Nanobody variants against a bacterial transcriptional repressor

The target, a bacterial transcriptional repressor: MGVTSKRDAMVQGMREAGLKMTPQRLAIVGELADDPTHPTAQELYDRLQPAMPTMSFATVYNTLSALAEAGLVTPRALTTGGTRFDPNVVPHDHAVCDVCGVVTDIRRVDTPPVSVPDGFVIRAVERVYRGLCARCATA

The starting nanobody, numbered sequentially along its chain: QLQLVESGGGLVQAGGSMRLSCAASGSFSNVIDGWHRQAPGKQRELVAAILDDVTYEDDSVKGRFTISRDNTKNTVYLQMNSLKVEDTAVYYCARAVLGRGSKLYWGQGTQVTVSS

Backbone model:
């Protein structure tokens, strides 16, 4: 077992960013940190509310916003179902199924540098591959 | 297979103290442990919860009840002080296993009766 899990690393990031530690916020992080599907706020709320009846949708959304402001998750516009929250801070790309909406992380491999106009400063690169997952391609 | 076993309930006079214990028989990482109670004729309500070292206690018990966990014994405790007759209920230990659609597990419950 690694010394620091994705969940524990995210919790440590919250502390370093000065975010208040509540059971609700820790539950959100515990559900999100290892989720490869990059859930929406609604999906997280639906999963957590039965386990923690005091959880409100506002708490889920505000926690995700605070995590995003702290750089601990990345909001992504990958599907038509609303913002998805990507807990993976290691550079990577995404594959999105056009039929079922499933999101999969893709290992980023070396690619040739791109030419940009003089003076343009690249702050981020996002690559999204759109198509069909194996299940939808054979359905 | 996760099993939760409560102990420590019983009869106590108002103003008294009692400690409930919940022994768990499963995974100990990424879980919310909690105590719920159900008084006669009422719905089950969350009393206290703990994840890592962060705790929640409901406003009706804050300052009187304290939840804690001993990971080496895989046991969750509820220390109940300054007990009131309205604390009379069946107390249930619960564990929510987080990740991939949270699963909620319940113990069988232990009766706490506070007499005046």
């Amino acid at each position: 077992m690694g010394v620091t899990s994705k969940r524990d690393a995210m919790v440590q990031g919250m502390r370093e960013a000065g975010l208040k530690m509540t059971p609700q916020r820790l539950a959100i992080v515990g559900e999100l940190a290892d989720d490869p599907t990059h859930p929406t706020a609604q999906e997280l709320y639906d999963r957590l509310q039965p386990a923690m009846p005091t959880m409100s949708f506002a708490t889920v959304y505000n926690t995700l916003s605070a995590l995003a402001e702290a750089g601990l998750v990345t909001p992504r516009a990958l599907t038509t179902g609303g913002t998805r929250f990507d807990p993976n801070v290691v550079p990577h790309d995404h594959a999105v199924c056009d039929v079922c909406g499933v999101v999969t992380d893709i290992r980023r491999v070396d690619t040739p540098p791109v030419s940009v106009p003089d003076g343009f400063v690249i702050r981020a690169v996002e690559r999204v591959y759109r198509g069909l997952c194996a299940r939808c391609a054979t359905a | 297979q996760l099993q939760l076993v409560e102990s420590g309930g019983g009869l106590v006079q108002a103003g008294g103290s009692m400690r409930l214990s919940c022994a768990a028989s499963g995974s100990f990482s990424n879980v919310i442990d909690g105590w719920h109670r159900q008084a006669p004729g009422k719905q089950r309500e969350l009393v206290a919860a703990i994840l890592d070292d962060v705790t929640y206690e409901d406003d009706s018990v804050k300052g009187r009840f304290t939840i804690s966990r001993d990971n080496t014994k895989n046991t969750v405790y509820l220390q109940m002080n300054s007990l009131k007759v309205e604390d009379t209920a069946v107390y249930y230990c619960a564990r929510a296993v987080l990740g991939r659609g949270s699963k909620l597990y319940w113990g069988q419950g232990t009766q706490v009766t506070v007499s005046s």

All structures and effects on binding described here come from computer prediction, not from laboratory measurement.

In the model, does G101A/S102A tighten or loosen the complex with the target?

Prediction: It probably loosens the complex. In the binder's CDR3 loop, Gly101 grazes target Glu31 and Arg47, and Ser102 hydrogen-bonds to Glu31. The variant cannot be placed reliably on the target. The alanines add a methyl group at one position and remove a hydroxyl at the other, and either could be responsible.

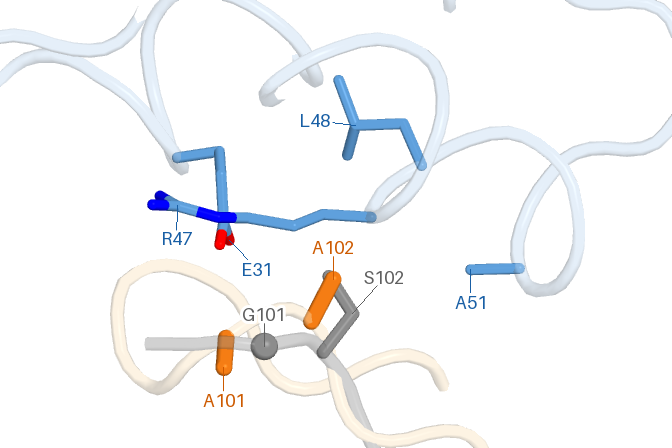
G101A/S102A near target Glu31, Arg47, Leu48 and Ala51, with old side chains in gray, new ones in orange and target residues in blue. Only one of the repeated predictions is pictured each time, with dashes for its possible hydrogen bonds; a bond that most other predictions lack is treated as absent in the text.

How does G99K rate as a change to binding?

Prediction: Harmful. Binder Gly99, in CDR3, hydrogen-bonds through its backbone to target Glu31. Lysine might seem a good partner for that acid, but the model finds no dependable binding position. The loop may need glycine's small size or flexibility to bring its backbone close.

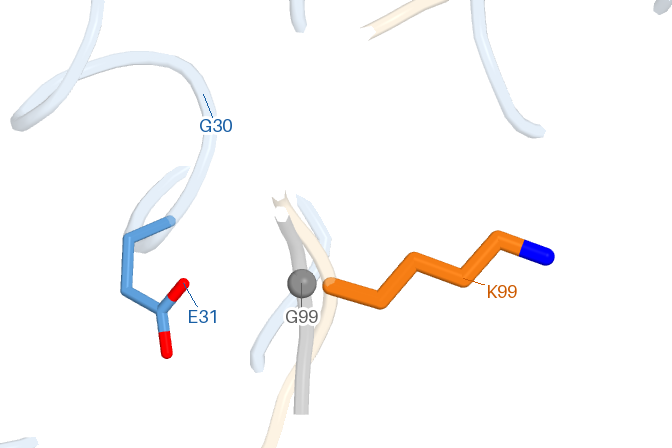
G99K beside target Gly30 and Glu31.

What is the binding outcome of L104K?

Prediction: Impaired binding. Leu104 in the binder's CDR3 rests against target Pro50 and Ala51. Where the lysine would sit is uncertain, but these nonpolar side chains presumably offer little to compensate for burying a charge.

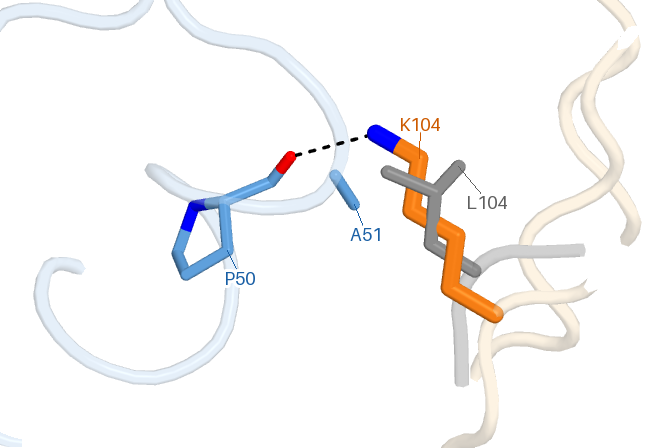
L104K beside target Pro50 and Ala51.

Does L51W/V54T tighten or loosen the modelled complex?

Prediction: It loosens the complex. In the binder's CDR2, Leu51 lies against target Leu26 and Ala27, while Val54 meets target Thr22, Pro23 and Leu26. The variant has no trustworthy placement. Added bulk at 51 or added polarity at 54 could disturb this largely hydrophobic patch.

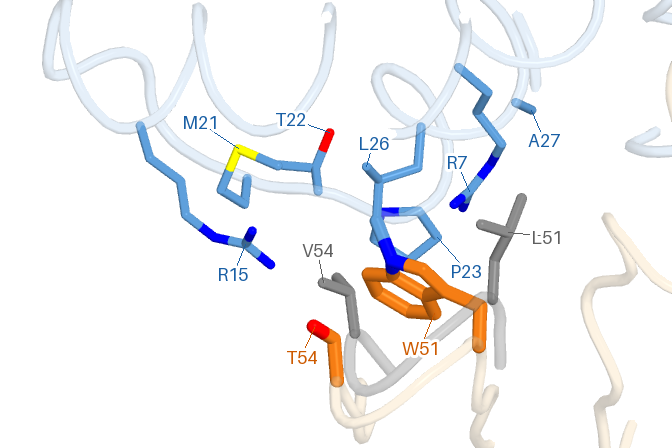
L51W/V54T among target residues including Thr22, Pro23, Leu26 and Ala27.

How would you rate T55V/G99L for binding?

Prediction: Harmful. Binder Thr55, in CDR2, only brushes target Pro23, whereas Gly99 makes the backbone bond to target Glu31. The new contacts are unresolved. Given the result for G99K, losing the glycine is the likelier cause, although T55V is not tested alone.

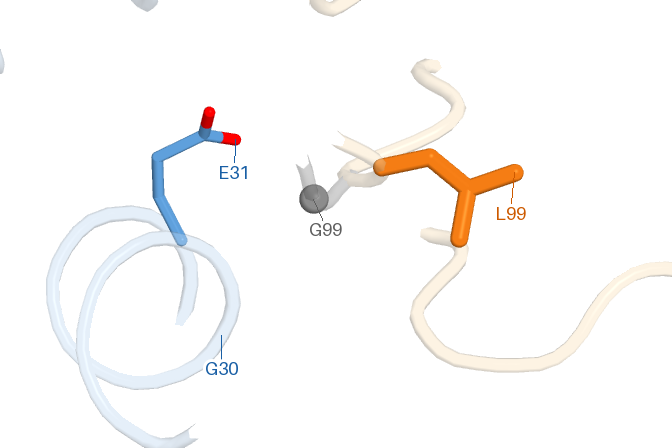
G99L beside target Gly30 and Glu31.

What is the binding outcome of L51W alone?

Prediction: Impaired binding. With tryptophan replacing the leucine that contacts target Leu26 and Ala27, the model cannot settle the binder in place. The indole ring may be too large to lie against this helix. This mutation could therefore explain the L51W/V54T result without any contribution from threonine.

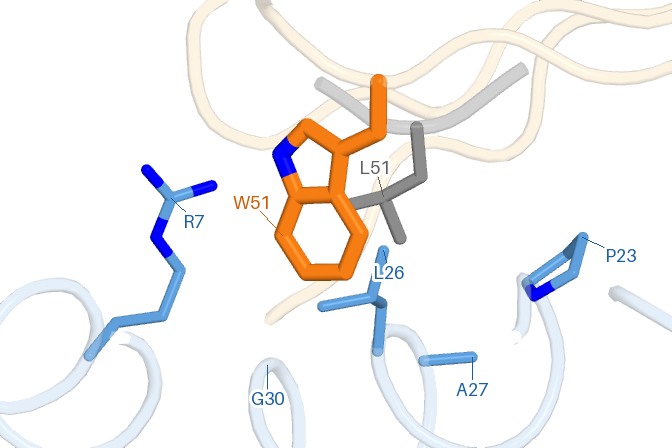
L51W with target Arg7, Pro23, Leu26, Ala27 and Gly30.

In the model, is the complex tighter or looser with V54W?

Prediction: It is looser. Binder Val54 fits against target Thr22, Pro23 and Leu26, and no convincing arrangement emerges for tryptophan. Its broad, fused rings may be the wrong shape for this surface, despite being hydrophobic.

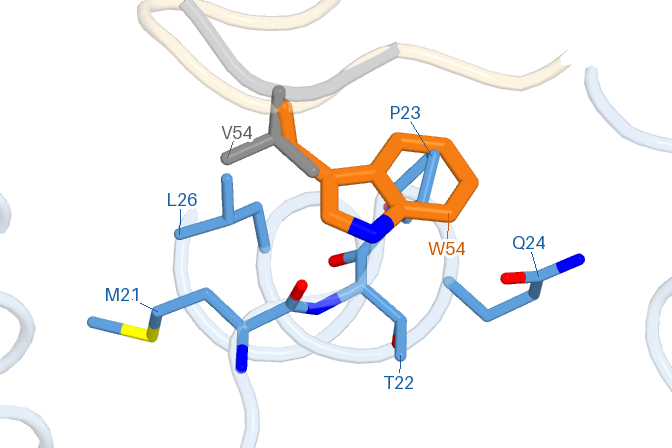
V54W laid onto the parent's pose, near target Met21, Thr22, Pro23, Gln24 and Leu26.

How does N30Y rate as a modification to the binder?

Prediction: Harmful, most likely. Binder Asn30, in CDR1, touches target Gly30 and hydrogen-bonds to its backbone. The tyrosine's contacts cannot be established. A short amide suits exposed backbone, and a long aromatic side chain probably cannot reproduce that geometry.

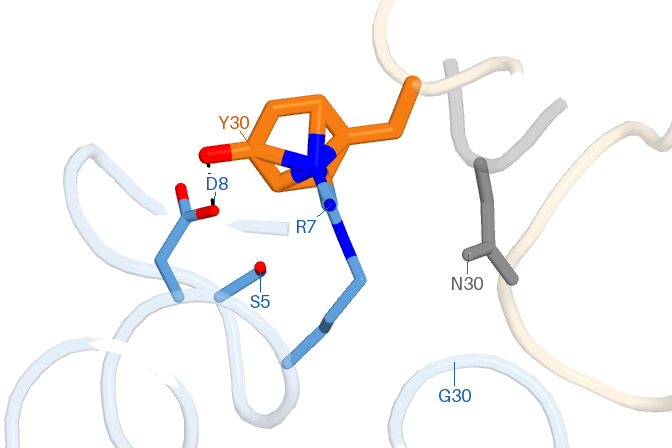
N30Y with target Ser5, Arg7, Asp8 and Gly30.

How would you characterise binding after G101N?

Prediction: Impaired binding. Binder Gly101 has only marginal contact with target Glu31 and Arg47, and the variant's position is uncertain, so contacts do not explain the result. Glycine may permit a CDR3 turn that other residues make less favorable.

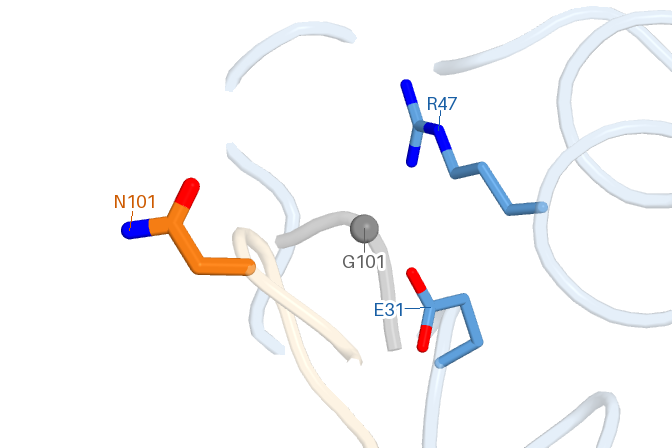
G101N laid onto the parent's pose, beside target Glu31 and Arg47.

Does L98Q/G99S tighten or loosen the computed complex?

Prediction: It loosens the complex. Binder Leu98 covers target Ala27 and Gly30, next to the bond between binder Gly99 and target Glu31. The variant yields no reliable bound structure. Glutamine may weaken the nonpolar packing and serine may restrict the loop, but their effects cannot be separated.

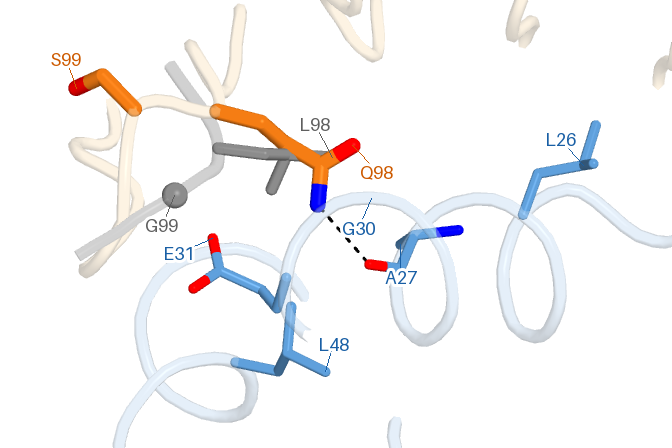
L98Q/G99S with target Leu26, Ala27, Gly30, Glu31 and Leu48.

How does G101R rate for binding?

Prediction: Harmful. Arginine could in principle pair with target Glu31, which the glycine skims, but positively charged target Arg47 is also close. The model gives no clear placement. Since neutral asparagine also fares worse, the loss of glycine is a simpler explanation than charge.

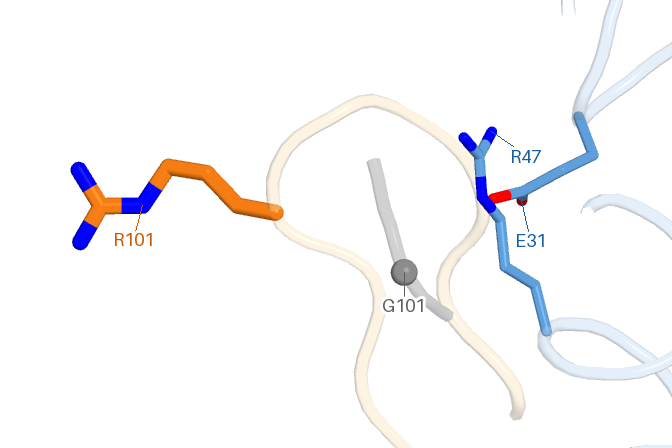
G101R laid onto the parent's pose, beside target Glu31 and Arg47.

What is the binding outcome of V54Y/R100G?

Prediction: Improved binding. Binder Tyr54 keeps valine's contacts with target Pro23 and Leu26 and reaches Met21 in place of Thr22. In CDR3, Arg100 lightly touches target Glu31 and Pro36, and Gly100 retains only the touch on Glu31. Elsewhere, binder framework residue His36 gains contact with target Pro53, and binder Ser102 with target Arg47.

A single aromatic ring may fit where tryptophan does not, and glycine may let CDR3 settle closer, but neither mutation can take the credit alone. Both carry forward, and this variant replaces the starting nanobody as the parent sequence.

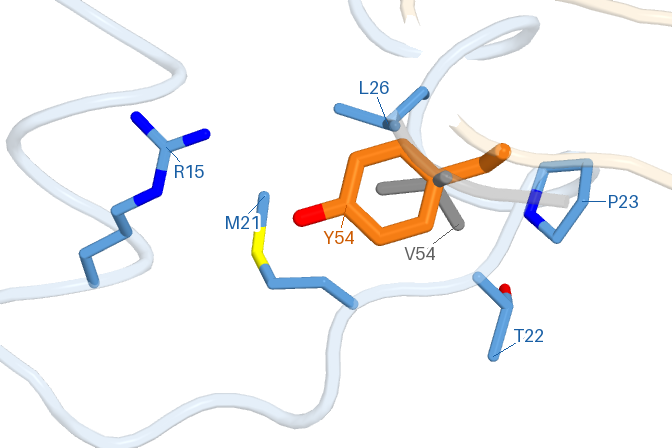
V54Y with target Arg15, Met21, Thr22, Pro23 and Leu26.

In the model, does G99H tighten or loosen this parent's complex?

Prediction: It loosens the complex greatly. Histidine replaces the glycine whose backbone bonds to target Glu31, and the binder no longer has a well-defined position. Chemically different replacements have now all fared worse here, which suggests that a side chain of any kind is hard to accommodate.

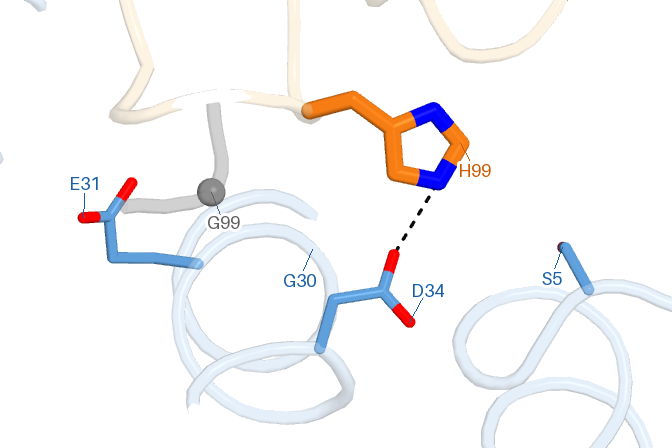
G99H with target Ser5, Gly30, Glu31 and Asp34.

How would you rate D52Q/L104F as a change to binding?

Prediction: Very harmful. Binder Asp52, in CDR2, forms a salt bridge with target Arg7, and binder Leu104 sits on target Pro50 and Ala51. The variant's contacts are too uncertain to read. Neutral glutamine cannot keep the charge pair, and phenylalanine may crowd the leucine's site, so either or both could account for the loss.

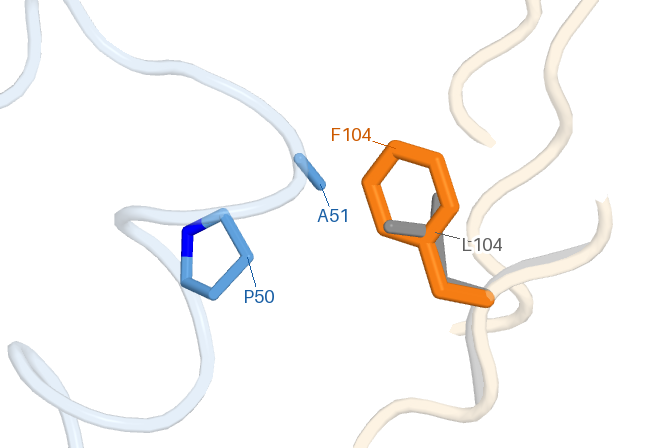
L104F beside target Pro50 and Ala51.

How would you characterise binding after S102L?

Prediction: Improved binding. In the parent sequence, Ser102 hydrogen-bonds to target Glu31 through both backbone and side chain, and leans on target Arg47. Leucine keeps the backbone bond and packs against target Leu48 instead. Binder Asn30, Leu51 and Leu98 also gain contacts with target Arg7, Pro23 and Glu31, respectively. Hydrophobic packing appears to be worth more here than the hydroxyl's bond, and S102L joins the parent sequence.

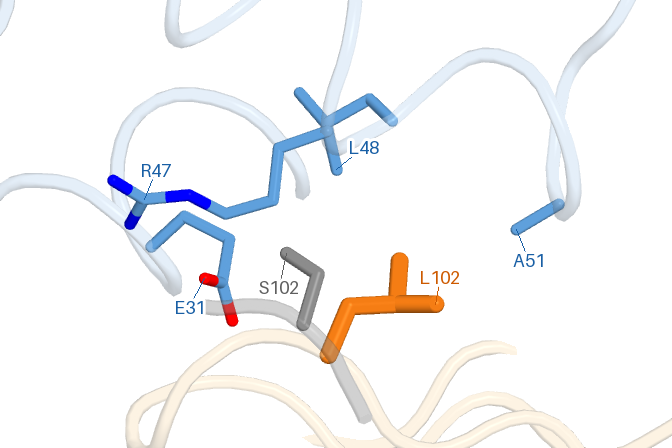
S102L with target Glu31, Arg47, Leu48 and Ala51.

Does L102V tighten or loosen the modelled complex?

Prediction: It tightens the complex. Valine gives up leucine's backbone bond to target Glu31, but nestles against Glu31 and Arg47 as well as Leu48. The contacts of binder Asn30 with target Arg7 and binder Leu98 with target Glu31 disappear, as does a bond between the backbones of binder Gly99 and target Gly30. With those losses, contacts alone do not explain the gain, though the compact, branched side chain may fit better. Val102 is kept.

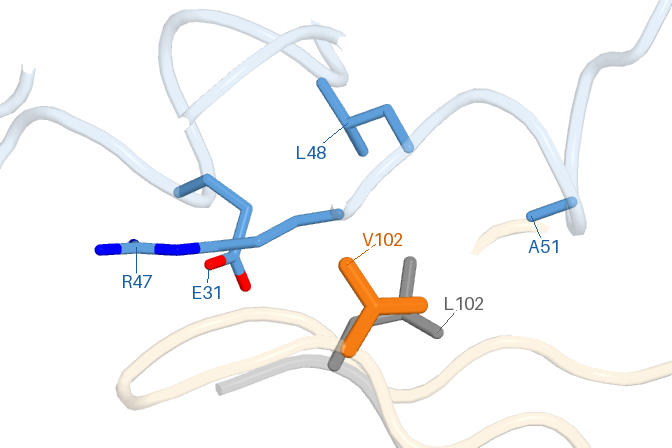
L102V with target Glu31, Arg47, Leu48 and Ala51.

The best variant overall carries V54Y/R100G/S102V relative to the start: QLQLVESGGGLVQAGGSMRLSCAASGSFSNVIDGWHRQAPGKQRELVAAILDDYTYEDDSVKGRFTISRDNTKNTVYLQMNSLKVEDTAVYYCARAVLGGGVKLYWGQGTQVTVSS

It is predicted to bind far better than the starting nanobody, with moderate confidence in the modelled interface. In this complex, binder Tyr54 also hydrogen-bonds to target Arg15, and the backbone of binder Gly101 to target Glu31. Binder Tyr56 meets target Pro23, while framework residues His36 and Leu46 lie against target Pro53.

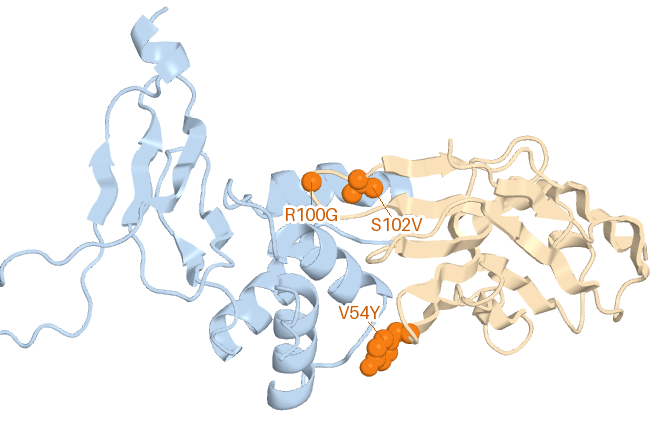
The whole final complex, with the target in pale blue, the binder in pale orange and side chains that differ from the start as orange spheres.

Against this target, the predictions favor closely fitted nonpolar side chains supported by a few polar contacts. Binder Ile32, Leu51 and Leu98 cover the helix around target Ala27, and binder Leu104 covers target Pro50 and Ala51. At binder position 102, valine is preferred to leucine, and leucine to serine. Tyr54 and Gly100 are favored as a pair. The polar contacts to preserve appear to be binder Asp52 with target Arg7, binder Asn30 with the backbone of target Gly30, and the CDR3 backbone with target Glu31.

The predictions argue against replacing binder Gly99 or Gly101, placing tryptophan at 51 or 54, putting lysine at 104, making D52Q/L104F and, less certainly, putting tyrosine at 30. Near target Glu31, they favor a glycine-rich loop that offers its backbone over one that adds a positive charge.